A binder at this site had to cover exposed leucine and tryptophan side chains while accommodating both the arginines of a β-sheet and a strongly acidic C-terminal stretch. The target was an Fe-S oxidoreductase from Microbacteriaceae, possibly a single domain of it, and the binder was a helical minibinder of 91 residues. All structures and changes in binding were computed, not measured.

Target sequence: MRLGVRWNSREVPHPSVPEPLHSAIHAQEAEHRDAEAWTLTWLEGRAHCRLDALVLVAEQPDGSVSVTSLVGDALSADDDDDDWLT

Starting binder sequence: DKSKKEILKKFKKILKEFIEEFFKDDADEFEERIEKAIDRLSKMGIVSESVLKEFFNMLKEYKEQGIKDIELFKDHLKSFLDFVKHELKKQ

A model of the two together, with the target as the first chain:
């Protein structure tokens, strides 16, 4: 069972982070210079790297790397139900 | 979509209530509580029973080891909810 890991933005990615994600991670750090930290988690054997509440960099089933914005999503506009996570 | 917002809200509420009870110092019936939560959440049709089993096994691991990094734990939960939201948007 692989628990998640956390590392600071703009520092060397944790050794557990799959190398194919590094390029996208660095690009997102440049885009979000004030971001604080990444969290790596695993689901279905694929890595998900989340930068604060800003972006998700993830392995896809086909082996590609996706970058998904977490900002401006209609489903997250009223997230006061997430107070227990802040 | 208002309907999807309400479905996601219900999913989050069920998960929140489970987590609050699961991490109390009550060791009895954890497996049964996990199975009930998985059944309830899978019936909402957003994420599969297999994905839920994987996630709840992770919660079990956090309880057994103790949560040593609360920010990591919270970010793990947020990452799972982002996955759920993504799956819901596909519908």
């Amino acid at each position: 069972m692989r628990l998640g890991v956390r590392w600071n933005s703009r520092e060397v990615p944790h050794p557990s982070v799959p190398e194919p994600l590094h390029s996208a991670i660095h690009a997102q750090e440049a885009e979000h210079r004030d971001a604080e930290a990444w969290t790596l988690t695993w689901l279905e054997g694929r890595a998900h790297c989340r930068l604060d509440a800003l972006v998700l960099v993830a392995e896809q089933p086909d082996g590609s790397v996706s970058v998904t914005s977490l900002v401006g999503d209609a489903l997250s506009a009223d997230d006061d139900d997430d107070d227990w996570l802040t | 979509d208002k309907s999807k917002k309400e479905i996601l809200k219900k999913f989050k509420k069920i998960l929140k209530e489970f987590i609050e009870e699961f991490f109390k110092d009550d060791a009895d019936e954890f497996e049964e509580r996990i199975e009930k939560a998985i059944d309830r959440l899978s019936k909402m049709g957003i994420v599969s029973e297999s994905v839920l089993k994987e996630f709840f096994n992770m919660l079990k691991e956090y309880k057994e080891q103790g949560i040593k990094d609360i920010e990591l734990f919270k970010d793990h939960l947020k990452s799972f909810l982002d996955f759920v939201k993504h799956e819901l948007k596909k519908q």

Each mutant added one substitution to the running best, initially the starting design. Substitutions were carried forward only where stated.

Lys74Arg, in binder helix 4, replaced a lysine that lay against target Leu85 and hydrogen-bonded to the Thr86 backbone. The mutant was predicted to engage the target about as strongly as the running best did. Arginine kept both interactions and also leaned on Thr86, suggesting that either long cation served here.

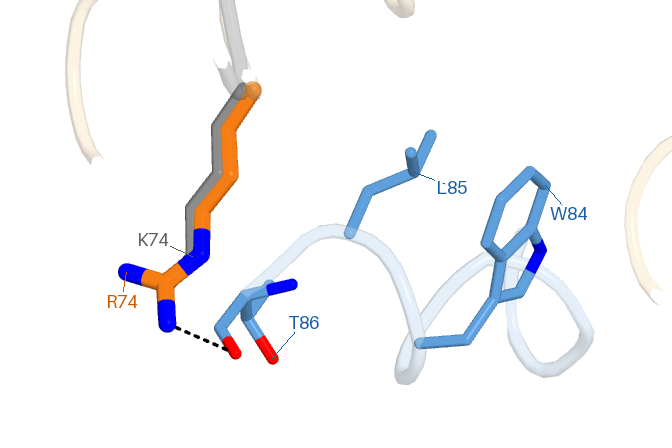
Lys74Arg, with the old side chain in gray, the new one in orange and target Trp84, Leu85 and Thr86 in blue. Throughout, dashed lines are the polar contacts of just the one model drawn; some don't hold up in repeat predictions, and the text doesn't count them.

Ser79Tyr enlarged a helix 4 residue that only grazed Thr41 and Arg50 on the target sheet. The model flagged a loss of affinity. Tyrosine rested on Arg50, but binder His76 left target Thr41 and binder Lys9 left target Asp81. The ring was probably too bulky to fit without shifting the binder.

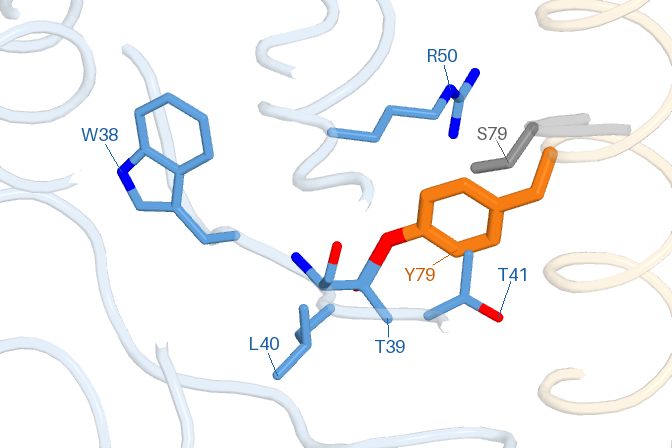
Ser79Tyr beside target Thr39, Thr41 and Arg50.

Lys9Asp reversed the charge of a helix 1 residue touching target Asp81. In the model, it appeared to compromise binding. Aspartate found no steady partner, binder Lys12 moved its salt bridge from target Asp82 to Asp80, and binder Lys74 released target Leu85 and Thr86. Repulsion from the acidic stretch was a likely cause.

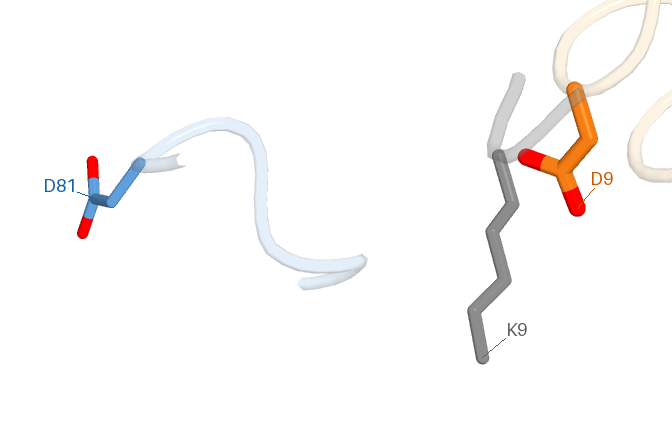
Lys9Asp beside target Asp81.

Val51Ile added a methyl group in helix 3, where valine contacted target Leu43 and Glu44. Predicted affinity was essentially conserved. Isoleucine met the same residues, so the extra carbon apparently contributed little.

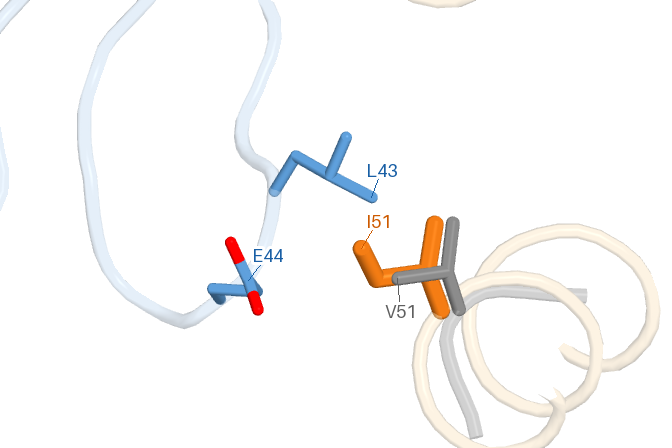
Val51Ile beside target Leu43 and Glu44.

Lys85Leu removed the charge from a helix 4 side chain resting on target Leu75. Modelled binding was about as strong as that of the running best. Leucine preserved the contact, which probably relied on hydrocarbon alone.

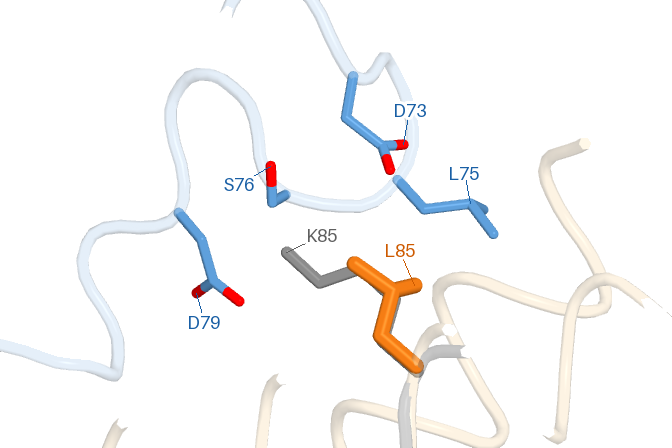
Lys85Leu near target Asp73, Leu75 and Asp79.

Ile19Met exchanged a branched helix 1 side chain, lying against target Trp84, for a longer, flexible one. The model flagged a large affinity gain, and this mutant became the running best. Methionine stayed on Trp84 and was joined by binder Leu15. Farther away, binder Glu54 hydrogen-bonded to the target Gly45 backbone and binder Phe55 reached target Thr41, although some other contacts lapsed. Methionine may have conformed better to the indole ring, letting the helices settle.

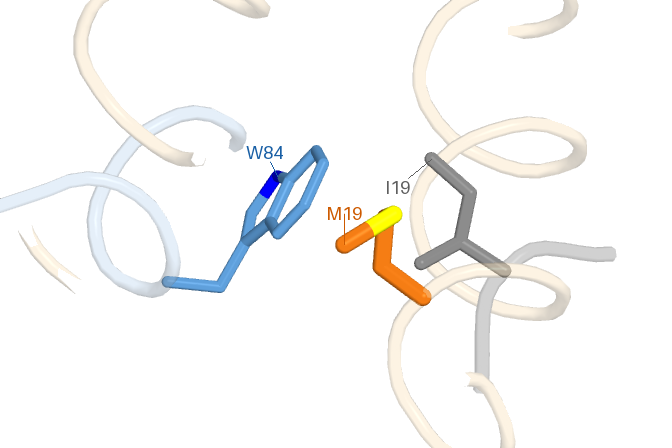
Ile19Met beside target Trp84.

Lys78Arg altered a helix 4 lysine that touched target Arg50 and Leu85 and hydrogen-bonded to the Leu85 backbone. The calculation indicated weaker binding. Arginine retained these interactions, but binder Phe55 lost target Thr41 and binder Met58 lost target Leu3. Its broader head group may have shifted the interface despite the conserved charge.

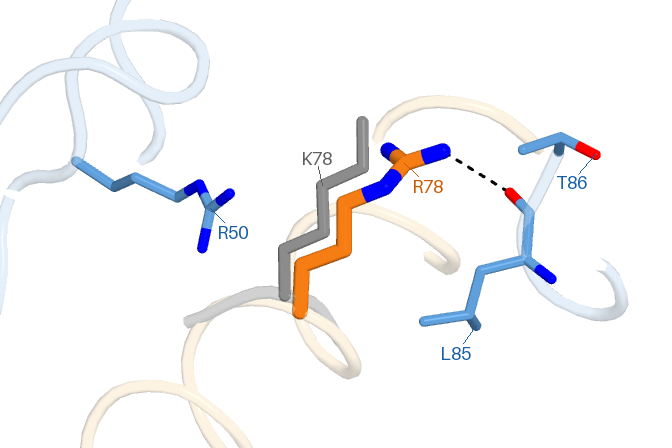
Lys78Arg near target Arg50, Leu85 and Thr86.

Lys78Trp put an aromatic ring in place of the same lysine beside target Arg50 and Leu85. Predicted affinity was compromised. Tryptophan touched both and reached target Asp82, but the hydrogen bond to Leu85 disappeared, as did that from binder Glu54 to target Gly45. Added surface seemingly could not replace a slender hydrogen-bond donor.

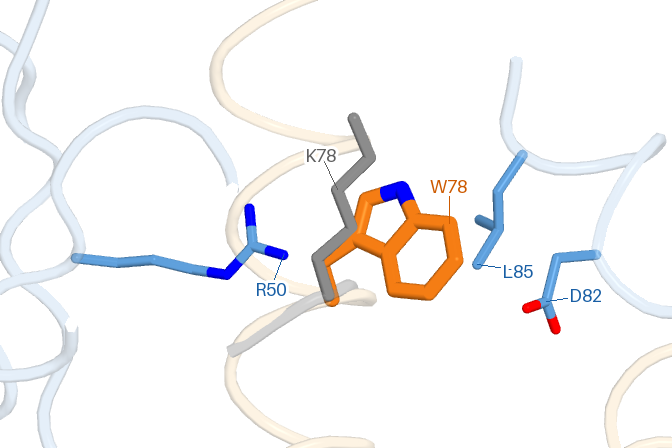
Lys78Trp near target Arg50, Asp82 and Leu85.

Phe83Ile removed a helix 4 ring that covered target Leu43 and Glu44. The mutant was predicted to bind less strongly than the running best did. Isoleucine kept Leu43 and exchanged Glu44 for His48, while binder Glu54 and Tyr62 lost their hydrogen bonds to target Gly45 and Gly4, respectively. The broad ring probably helped position neighboring helix 3.

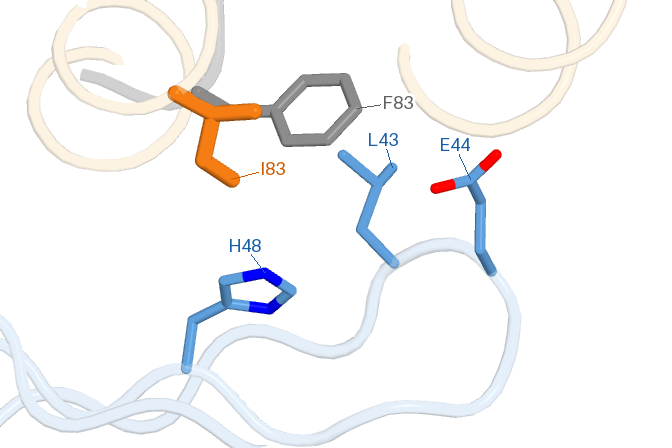
Phe83Ile near target Leu43, Glu44 and His48.

Tyr62Val shortened a helix 3 residue that lay on target Leu3 and hydrogen-bonded to the Gly4 backbone. A loss of affinity was predicted. Valine scarcely reached Leu3 and had no side-chain group capable of hydrogen bonding, which plausibly explained the result.

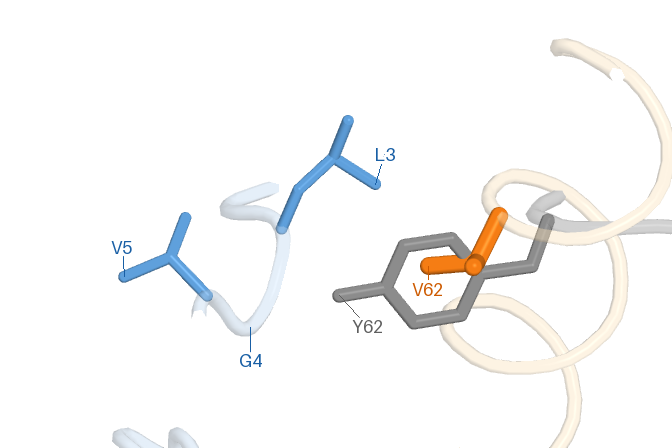
Tyr62Val beside target Leu3, Gly4 and Val5.

Ser79Thr added a methyl group to the helix 4 serine, then in glancing contact with target Thr39, Thr41, Leu43 and Arg50. It appeared to boost modelled binding and was carried forward with Met19. Threonine sat against target Thr41 and His48, while binder Phe55, Asn57 and Met58 gained contacts with target Leu43, Met1 and Thr41, respectively. The methyl probably filled a gap too small for tyrosine.

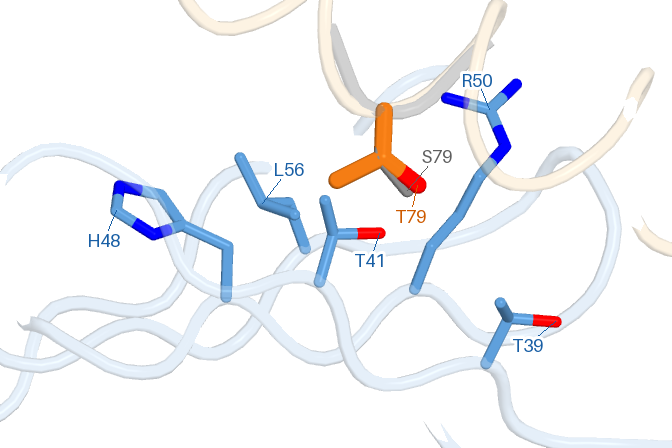
Ser79Thr near target Thr41, His48 and Arg50.

Thr79Trp replaced that threonine, on target Thr41 and His48, with the largest side chain. Predicted affinity was severely compromised. Tryptophan additionally touched target Leu43 and Arg50, but binder Lys12, Glu54 and Phe55 lost their respective contacts with target Asp82, Gly45 and Thr41. As with tyrosine, the ring probably acted as a wedge.

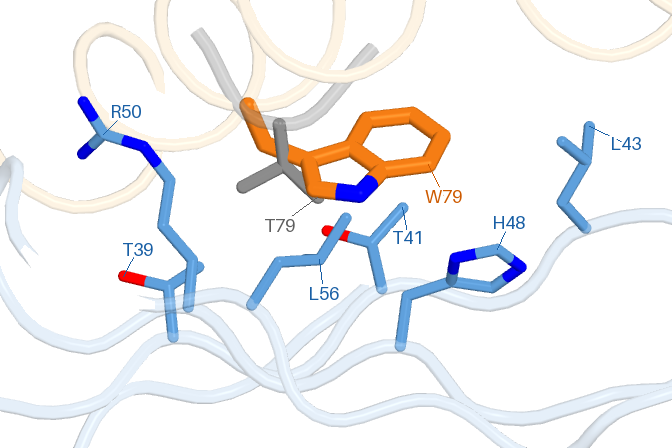
Thr79Trp near target Thr41, Leu43, His48 and Arg50.

Lys16Pro changed a helix 1 residue that lay along target Trp84. The mutant was predicted to engage the target far less strongly than the running best did. Proline still touched Trp84, although binder Leu77 lost target Leu85 and binder Met58 lost target Thr41. Lacking a backbone amide hydrogen, proline probably distorted or destabilized the helix.

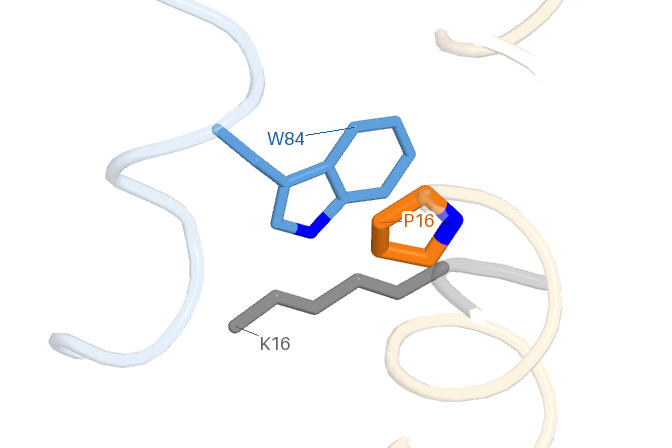
Lys16Pro beside target Trp84.

Lys5Gln neutralized a helix 1 residue that by then only brushed target Leu75 and Ala77. The model flagged no clear change in affinity. Glutamine settled against Leu75 and binder Asp75 gained a hydrogen bond to target Thr39, but neither seemed to add much.

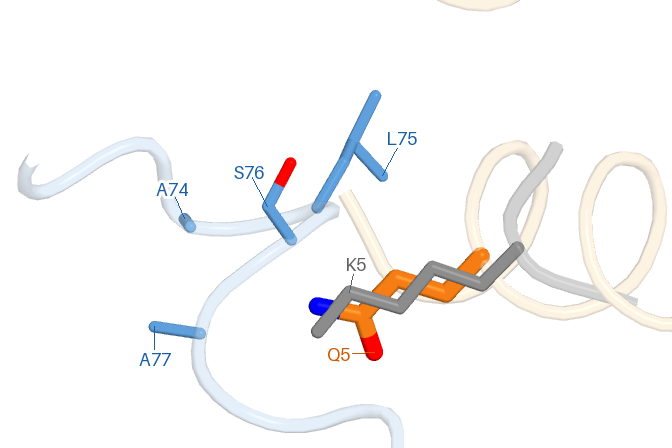
Lys5Gln near target Leu75 and Ala77.

Phe55Tyr added a hydroxyl to a helix 3 ring seated on target Thr41 and Leu43. It appeared to compromise computed binding. Tyrosine retained only a marginal contact with Leu43, and binder Leu15, Met58 and Phe83 lost target Trp84, Thr41 and His48, respectively. The hydroxyl may have lacked room or a polar partner.

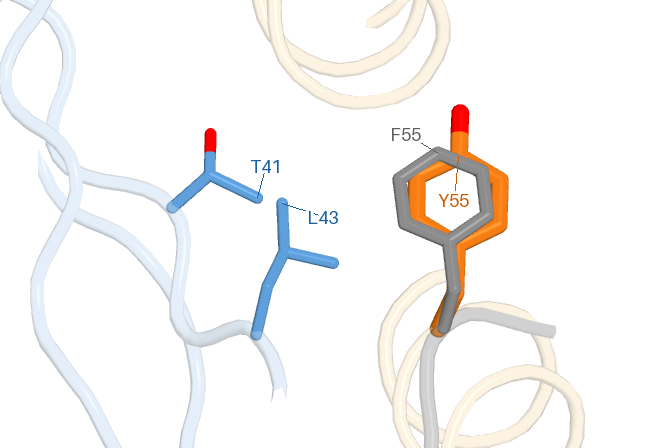
Phe55Tyr beside target Thr41 and Leu43.

Lys78Glu reversed the charge of the helix 4 lysine that touched target Arg50 and bonded to the Leu85 backbone. Predicted affinity fell sharply. Glutamate largely withdrew from both, and binder Phe55 left target Thr41 and Leu43. Although Arg50 offered an opposite charge, glutamate could not donate the hydrogen bond and was perhaps repelled by the acidic stretch.

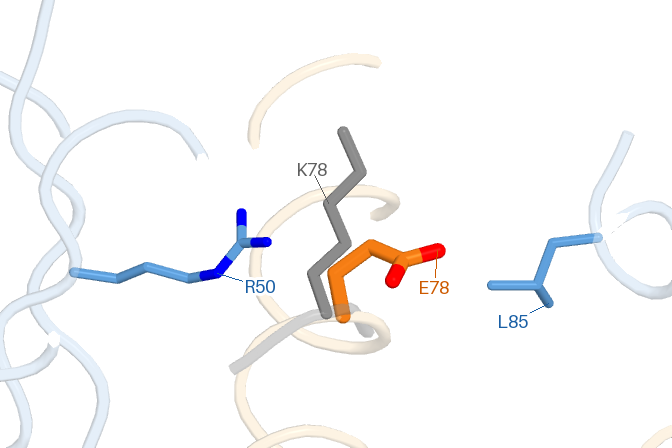
Lys78Glu near target Arg50 and Leu85.

Lys9Asn placed a neutral amide at the helix 1 position contacting target Asp81. The mutant was expected to bind about as strongly as the running best. Asparagine gave up Asp81 and merely skimmed target Asp79. The lysine thus seemed dispensable, and the earlier aspartate penalty probably arose from adding negative charge.

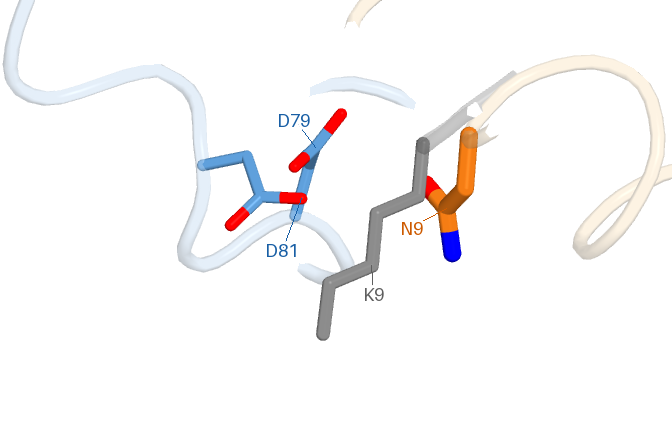
Lys9Asn near target Asp79 and Asp81.

Asp82Phe, in binder helix 4, replaced a carboxylate that formed a salt bridge with target Arg50 and touched Leu70. The model flagged an affinity gain, and the substitution was kept. Phenylalanine lay against both residues, while Arg50 acquired a salt bridge with binder Asp75 and hydrogen bonds with the Asp75 backbone and binder Thr79. The ring probably supplied nonpolar cover while its neighbors satisfied the arginine.

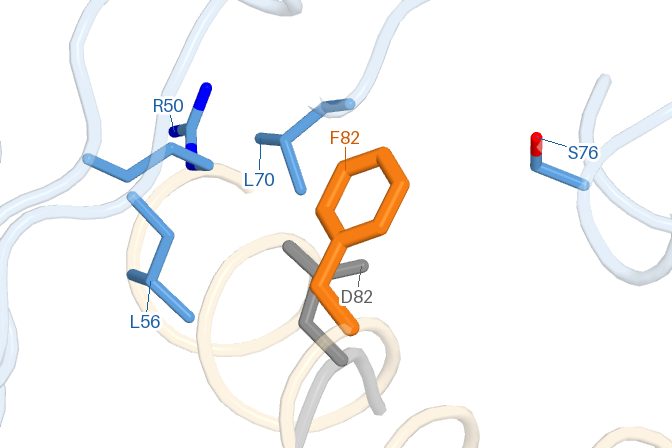
Asp82Phe near target Arg50, Leu56 and Leu70.

Asp75Asn neutralized the helix 4 aspartate that formed salt bridges with target Arg6 and Arg50 and touched Thr39. In the model, it appeared neutral for binding. Asparagine hydrogen-bonded to both arginines and kept Thr39, apparently compensating for the lost ion pairs.

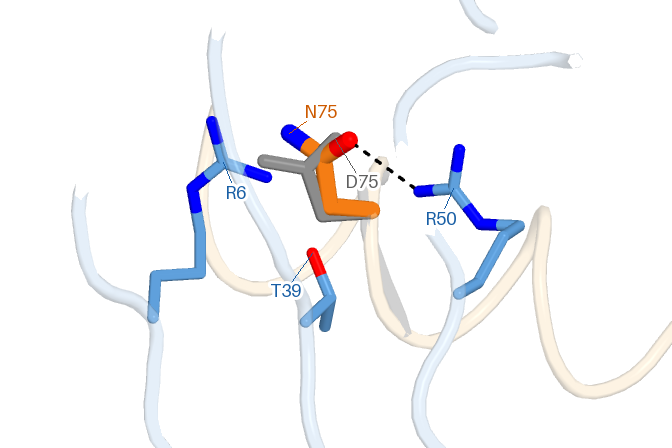
Asp75Asn near target Arg6, Thr39 and Arg50.

The best design overall combined Ile19Met, Ser79Thr and Asp82Phe. Its interface was modelled with confidence, and its predicted binding was far better than that of the starting design.

Final binder sequence: DKSKKEILKKFKKILKEFMEEFFKDDADEFEERIEKAIDRLSKMGIVSESVLKEFFNMLKEYKEQGIKDIELFKDHLKTFLFFVKHELKKQ

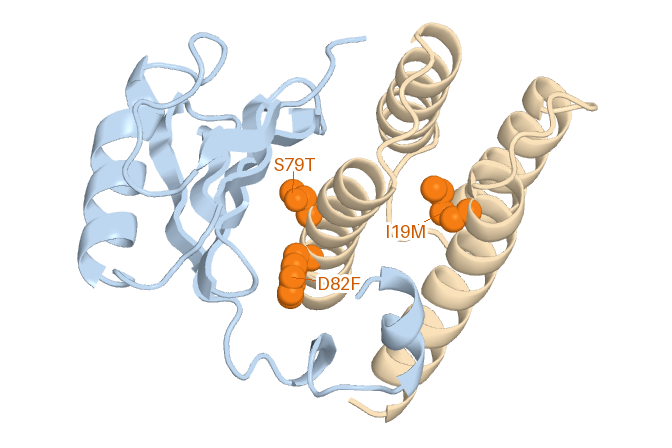
The final complex, with the target in pale blue, the binder in pale orange and the substituted side chains as orange spheres.

Taken together, the predictions favored closely fitted side chains on helices 1, 3 and 4. Target Trp84 was best served by a flexible methionine at binder position 19, supported by Leu15 and Lys16. Against the target sheet, the model preferred a small threonine at binder position 79 and phenylalanines at 55, 82 and 83, covering target Thr41, Leu43, Arg50 and Leu70. Binder Tyr62 and Lys78, each able to combine packing with a hydrogen bond to the target backbone, outperformed every replacement tried. Binder positions 5, 9, 75 and 85 tolerated neutral residues, and 51 and 74 accepted conservative exchanges. The predictions disfavored aromatic bulk at 79, acids at 9 or 78, larger residues at 78, a hydroxyl on the ring at 55, loss of the rings at 62 or 83, and proline at 16.